The starting design is a 64-residue minibinder that lays two helices against the Streptomyces transcriptional regulator WhiB. Every structure and binding outcome here comes from computation, not experimental measurement.

Target sequence: MNTPLRPGFLGDATAACALAGADFYATDTAGQDDAKAVCLGCPLRPACLDYALTNDERFGVWGGLTVRERSRLRHDAGRWVDDEGRLRLACGTGPALAAHRAYGETCETCLGAQAARTEAARRGRLAAEHEKGGTVRGYGIHRLLGEPACAGCLAAQARQSAEQRKARTAARGGAVVPLRPRRARRLQAAS

Starting binder sequence: MKEIIEILIHLAKRAENNSWARDQGKPVAKRIVRKVFGGRLSEEEVDELGEELLNIVIEIVKQQ

Here is the predicted structure of the unmutated complex.
């Protein structure tokens, strides 16, 4: 049985690689990028990629992806090709989001899952900062999460701000920097 | 070098009934020739030896 190859793949339309002189089996980054550029304009790109994944093509640029990029996708067991010839992976995963971006698509399920992963990672890092009793780094994480800082992280931020003012005053040879009160603000920094 | 040789063998296996695969074998064979001869060849000599190498590999894989 003959394994189908480009051009004439699937018999529907001429693949862009049939008309291009690029090296689709280049092993260096520059050659691979040249081949990918040809694939980006190819009307058969989704079907070509599906063929390469299905048949485990071990070499060359297929459907705009290198061997290493296709290997990453092969580890996702939920892949298929839809009615528009686009490669699909299980929504909610990182590889699915990457595929959506490659097609210029917006998927709310994948975006929501990414946001949830980002929040979970931030909460994990925040918990580590809380084990230290609260930190300036933890204060920043609270702000990235869009929430008020806990007392420990807020106190750490306040201590750093006070030390920066003290260091600035010492570097100026003890010169006093005049305070400009905000409207309705009394001088509260003196302890 | 090992990967480039594997690519050439792979393309040679497909080349008998696929002119595009044969054409893709040409730059691969030329890369091997350049590596073996260290840049002492003219581009014409690289083209000739590359074509010969590709044809030899095609014949070898046909006898499998």
């Amino acid at each position: 049985m003959n394994t189908p190859l480009r051009p004439g793949f699937l018999g529907d339309a001429t693949a862009a690689c049939a008309l291009a002189g690029a090296d689709f089996y280049a092993t260096d980054t520059a050659g691979q990028d040249d081949a990918k550029a040809v694939c980006l304009g190819c009307p058969l790109r989704p079907a070509c990629l599906d063929y390469a994944l299905t048949n485990d093509e071990r070499f060359g640029v297929w459907g705009g992806l290198t061997v290493r990029e296709r290997s990453r996708l092969r580890h996702d067991a939920g892949r298929w090709v839809d009615d528009e010839g686009r490669l699909r992976l299980a929504c909610g995963t990182g590889p699915a989001l990457a595929a959506h971006r490659a097609y210029g698509e917006t998927c709310e399920t994948c975006l929501g899952a990414q946001a949830a992963r980002t929040e979970a990672a931030r909460r994990g890092r925040l918990a580590a900062e809380h084990e230290k009793g609260g930190t300036v780094r933890g204060y920043g994480i609270h702000r990235l999460l869009g929430e008020p800082a806990c007392a420990g992280c807020l106190a750490a931020q306040a201590r750093q701000s006070a030390e920066q003012r003290k260091a600035r005053t010492a570097a100026r040879g003890g010169a006093v920097v005049p305070l400009r009160p905000r409207r309705a603000r009394r001088l509260q920094a003196a302890s | 070098m090992k990967e480039i040789i594997e690519i050439l063998i792979h393309l040679a296996k497909r080349a008998e009934n696929n002119s595009w695969a044969r054409d893709q074998g040409k730059p691969v064979a030329k890369r091997i020739v350049r590596k073996v001869f260290g840049g002492r060849l003219s581009e014409e000599e690289v083209d000739e030896l590359g074509e010969e190498l590709l044809n030899i590999v095609i014949e070898i894989v046909k006898q499998q």

On binder helix 1, E6, I7 and H10 gather around target F59, while I7 and L11 meet target Y25. Binder R14 rests against target L5 and forms a salt bridge with E57. On helix 2, W20 sits among target R6, C17, F24 and Y25, and Q24 hydrogen-bonds to the target backbone. Binder P27 touches target D23, which also forms a salt bridge with binder R31. This design is the first running best.

What does P27F, in binder helix 2, do?

Prediction: The replacement is computed to be neutral. Proline touches only target D23, whereas the phenyl ring also reaches G21 and A22, and binder A21 gains contact with target L5. The extra contact brings no clear benefit, so the running best stands.

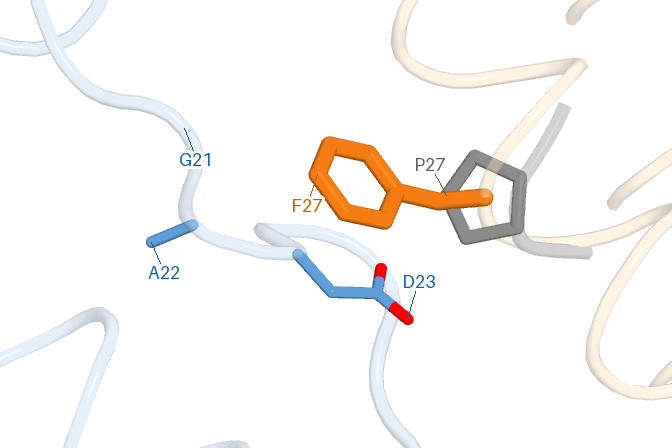
P27F beside target G21, A22 and D23, with the old side chain gray, the new one orange and target residues blue. Throughout, dashed lines are the polar contacts of just the one model drawn; the description keeps to bonds found in a majority of the models.

How does a candidate with H10G in helix 1 fare?

Prediction: It is computed to be strongly unfavorable and is dropped. Binder H10 lies against target F59, and with glycine there no reliable pose emerges. Losing the ring contact may be responsible, as may glycine's tendency to loosen a helix.

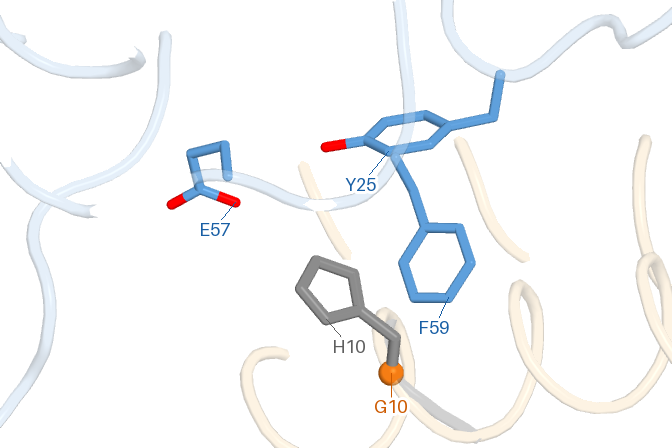
H10G overlaid on the earlier design's pose, with target Y25, E57 and F59.

What follows from pairing N18H, in the binder's loop, with R31V in helix 2?

Prediction: The pair is computed to be strongly unfavorable and is set aside, with no dependable pose. Binder N18 only grazes target L5 and R6, while R31 pairs with target D23 and hydrogen-bonds to the Y25 backbone. Valine's side chain can do neither, making it the likelier cause, though the replacements are not separated.

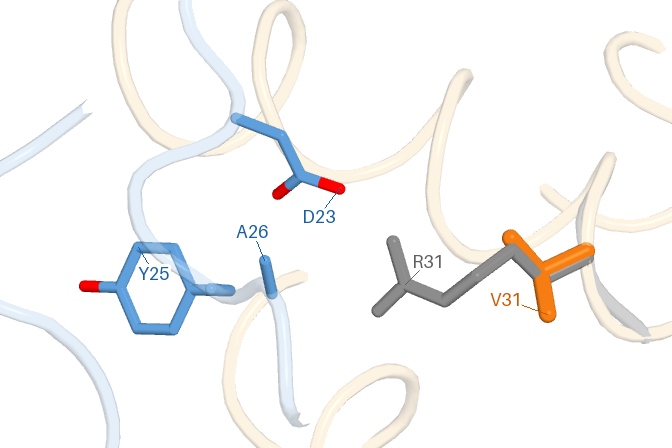
R31V overlaid on the earlier design's pose, with target D23, Y25 and A26.

What if R14H in helix 1 accompanies W20H in helix 2?

Prediction: This candidate is computed to be highly unfavorable and is discarded, its placement uncertain. Histidine is shorter than arginine and mostly uncharged, so it probably loses the salt bridge to target E57. It also offers less surface than tryptophan to target R6, C17, F24 and Y25. Either change, or both, could matter.

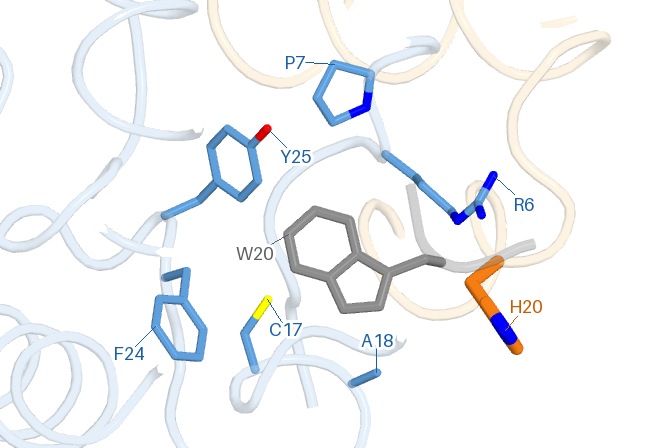
W20H among target R6, P7, C17, A18, F24 and Y25.

How does W20D perform alone?

Prediction: The effect is computed to be strongly unfavorable, and W20 stays. Tryptophan supplies a broad ring surface and a hydrogen bond to the target C17 backbone, while the aspartate candidate has no trustworthy pose. A small, charged side chain probably suits the surroundings of target F24 and Y25 poorly.

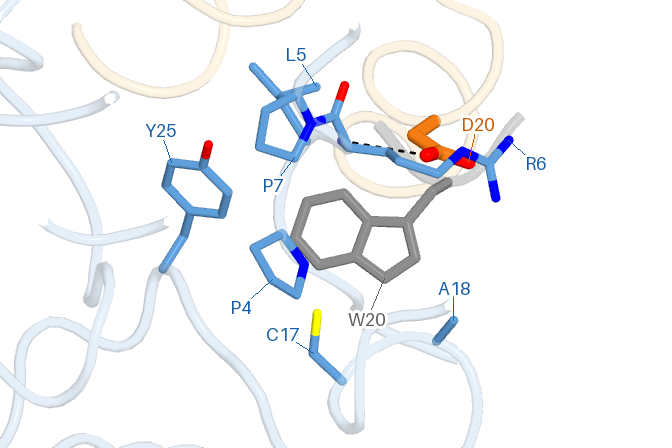
W20D with nearby target residues, including R6, C17, A18 and Y25.

What happens with W20F and D23K, both in binder helix 2?

Prediction: Together they are computed to be neutral, and neither is kept. Binder F20 still meets target R6, C17 and F24 but gives up Y25 and the hydrogen bond. Binder position 23, previously without a steady partner, now brushes target A18 and A20, while binder P27 loses target D23. A hydrophobic ring may be enough at position 20.

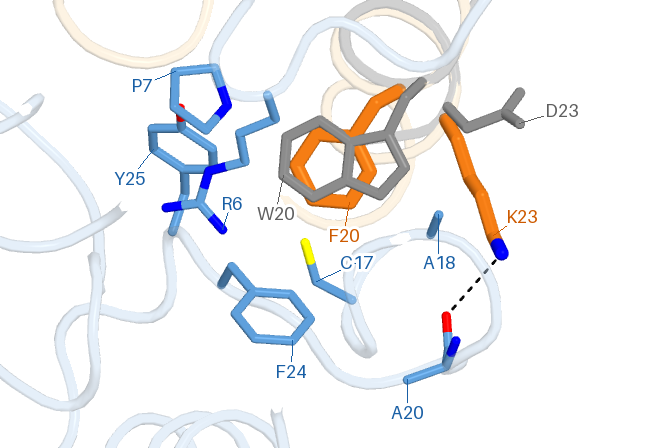
W20F and D23K with target R6, P7, C17, A18, A20, F24 and Y25.

And if W20F comes with R31M instead?

Prediction: That combination is computed to be strongly unfavorable and is rejected, with no reliable placement. Since W20F is tolerated in the previous candidate, suspicion falls on R31M. Methionine is long and flexible but cannot reproduce arginine's salt bridge to target D23 or donate its hydrogen bond to the Y25 backbone.

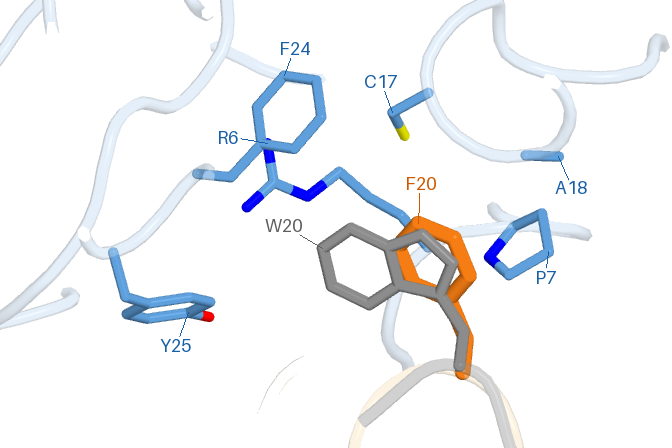
W20F overlaid on the earlier design's pose, near target R6, C17, F24 and Y25.

What does N18W do in the binder's loop?

Prediction: It is computed to be favorable, and this candidate becomes the running best. Where asparagine only skims target L5 and R6, tryptophan lies against R6, P7, L10 and W62. Binder R14 also gains target P4, and binder W20 gains target A18. The large indole probably helps by covering a mostly nonpolar patch.

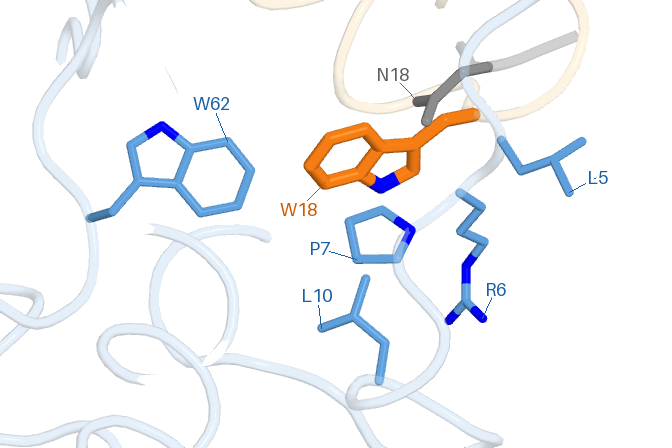
N18W with target L5, R6, P7, L10 and W62.

With W18 in place, how do I7Q in helix 1 and Q24S in helix 2 fare?

Prediction: They are computed to be highly unfavorable and are dropped, as no dependable pose emerges. Glutamine puts a polar group where binder I7 meets target Y25 and F59. Serine is probably too short to copy binder Q24, which hydrogen-bonds to the backbone of target A22 and F24 and rests against F24 and Y25. Their separate effects are unknown.

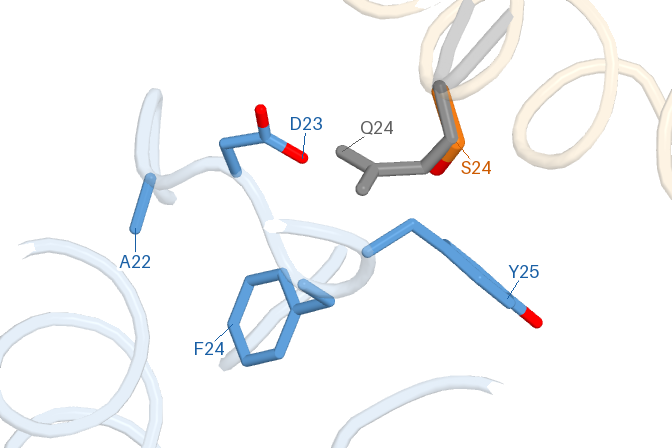
Q24S overlaid on the earlier design's pose, with target A22, D23, F24 and Y25.

What is the effect of R31Y in helix 2?

Prediction: This single replacement is computed to be strongly unfavorable, so R31 stays. The candidate cannot be placed reliably. Like valine and methionine, tyrosine lacks a positive charge for target D23, which suggests that arginine's salt bridge, perhaps with its hydrogen bond to the target Y25 backbone, anchors this helix.

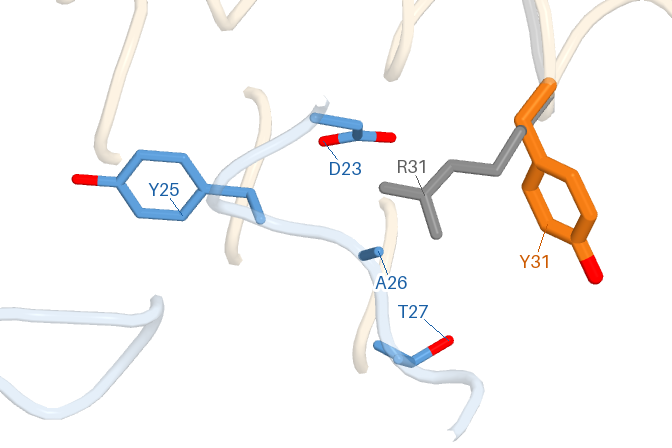
R31Y overlaid on the earlier design's pose, with target D23, Y25, A26 and T27.

How does K13R in helix 1 combine with P27F?

Prediction: The result is computed to be essentially unchanged, and neither is adopted. Binder K13 grazes target T3 and P4, and arginine grazes only P4. Binder F27 again extends beyond target D23 to G21 and A22 without evident benefit.

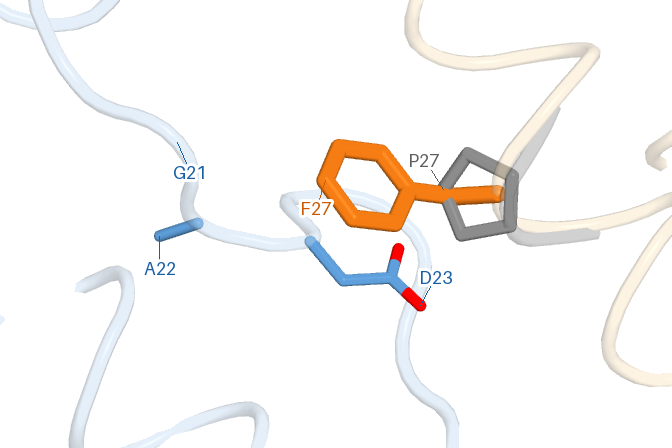
P27F beside target G21, A22 and D23.

What about P27F alone, now that the running best carries W18?

Prediction: Once more it is computed to be neutral, and proline remains. The ring spans target G21, A22 and D23, where proline meets only D23. These small or charged residues may offer little hydrophobic surface to bury.

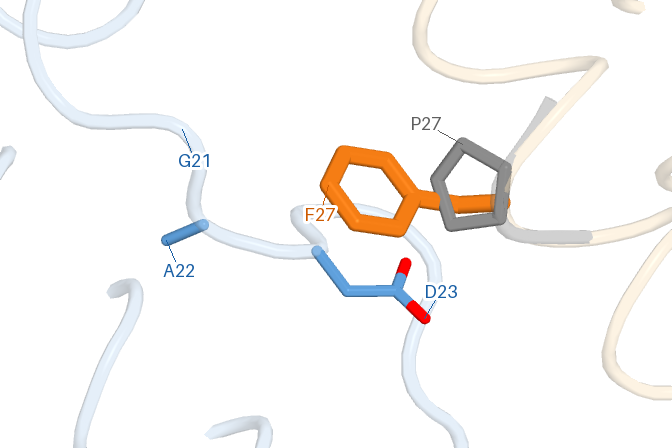
P27F with the old binder overlaid on the new pose, beside target G21, A22 and D23.

What comes of I7M in helix 1 together with W18N in the loop?

Prediction: The candidate is computed to be unfavorable and is not kept. Methionine preserves isoleucine's contacts with target Y25 and F59. Asparagine touches target L10 and hydrogen-bonds to its backbone but loses R6, P7 and W62, and binder R14 loses target P4. Undoing the earlier tryptophan gain is the likely cause, although I7M may contribute.

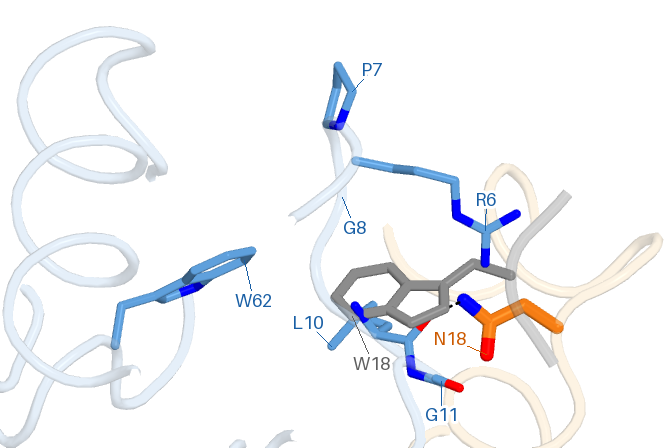
W18N with target R6, P7, G8, L10, G11 and W62.

What if I4N in helix 1 is paired with P27F?

Prediction: The pair is computed to be favorable, and both replacements join W18 in the running best. Binder I4 has no steady partner, whereas N4 brushes target T27, and binder E3 now settles against T27 too. Binder F27 adds its usual contacts with target G21 and A22. Because P27F alone is neutral on this background, I4N appears to matter, though it may need F27 alongside it.

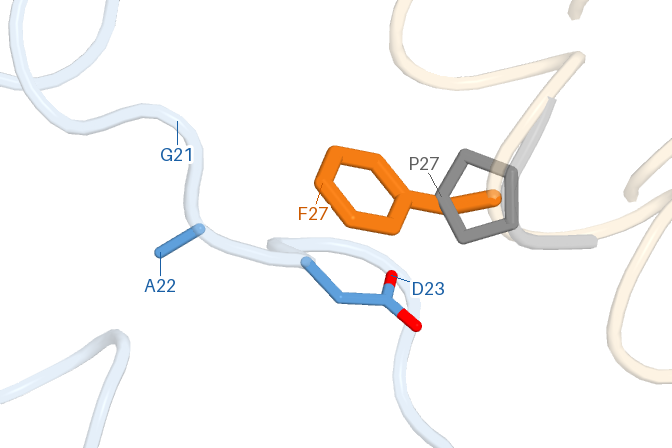
P27F next to target G21, A22 and D23.

How does K13R fare by itself?

Prediction: It is computed to make little difference, so lysine stays. Both side chains are positively charged and only skim target T3 and P4, consistent with a position at the edge of the interface.

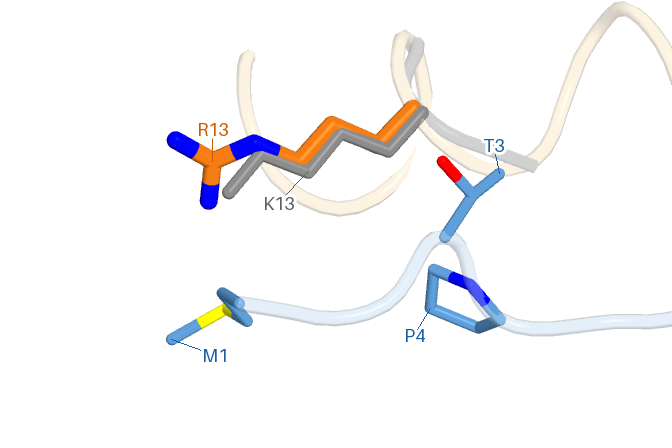
K13R near target M1, T3 and P4.

What do N17S in helix 1 and F27L in helix 2 do together?

Prediction: Their net effect is computed to be neutral, and the running best holds. Binder N17 rests on target L5, while serine only grazes L5 and R6. Leucine keeps target D23 but loses G21 and A22. Binder R14 gains a hydrogen bond to the target L5 backbone, which may offset these losses, or the lost contacts may simply matter little.

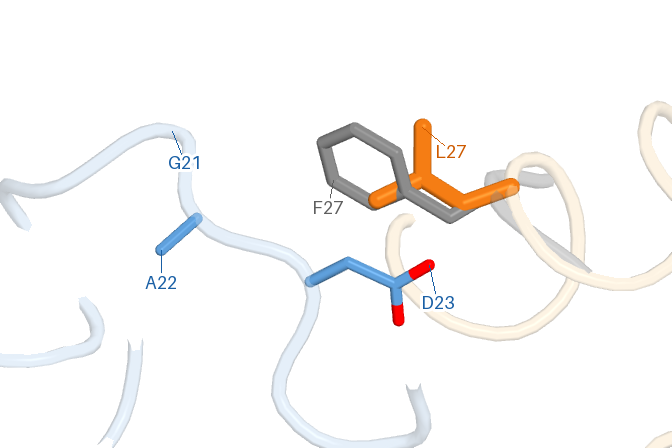
F27L beside target G21, A22 and D23.

What happens when W20F is the only replacement?

Prediction: The candidate is computed to be on a par with the running best, which keeps W20. Phenylalanine retains target C17, A18 and F24 while losing Y25 and the hydrogen bond to the C17 backbone. Hydrophobic filling therefore seems more important here than that bond. This also strengthens the case against R31M in the earlier pairing.

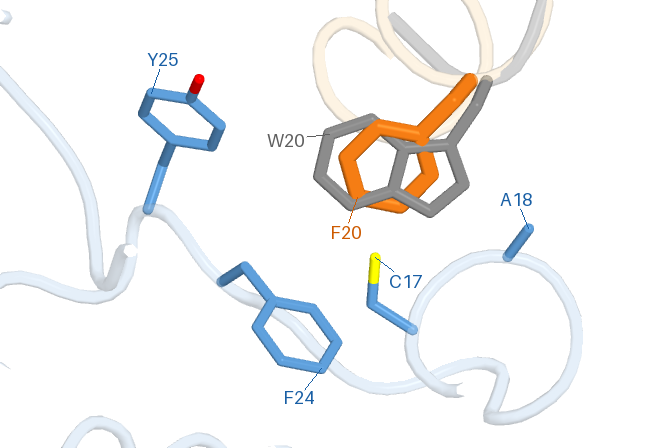
W20F with target C17, A18, F24 and Y25.

The overall best design carries I4N, N18W and P27F. It is computed to be far more favorable than the starting design, and its interface is modelled with confidence.

Final binder sequence: MKENIEILIHLAKRAENWSWARDQGKFVAKRIVRKVFGGRLSEEEVDELGEELLNIVIEIVKQQ

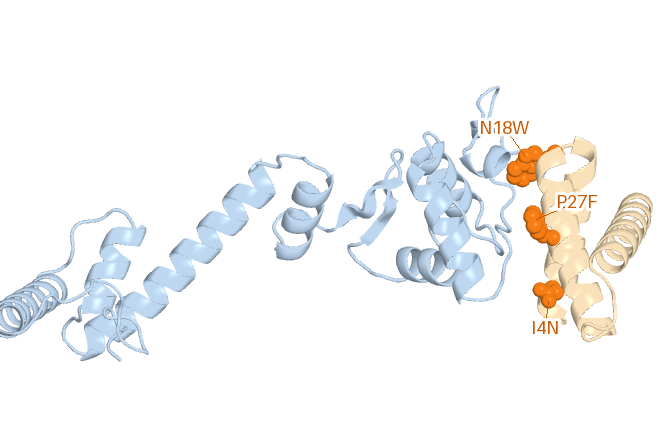
The whole final complex, with the target pale blue, the binder pale orange and the side chains changed by I4N, N18W and P27F as orange spheres.

Against this target, the predictions favor tryptophan at binder position 18, covering target P7, L10 and W62, and a hydrophobic aromatic residue, tryptophan or phenylalanine, at position 20 beside target C17 and F24. They also favor arginine at 31 for target D23 and histidine at 10 against target F59. With less certainty, because the evidence comes from paired replacements, they support a nonpolar side chain at 7 for target Y25 and F59, arginine at 14 for target E57, and glutamine at 24 to reach the target backbone.

Binder N4 is favored in combination with F27, while positions 13, 17 and 27 tolerate the alternatives tried. The predictions argue against glycine at 10, aspartate at 20 and uncharged replacements at 31, and they suggest that added contact alone does not guarantee a better design.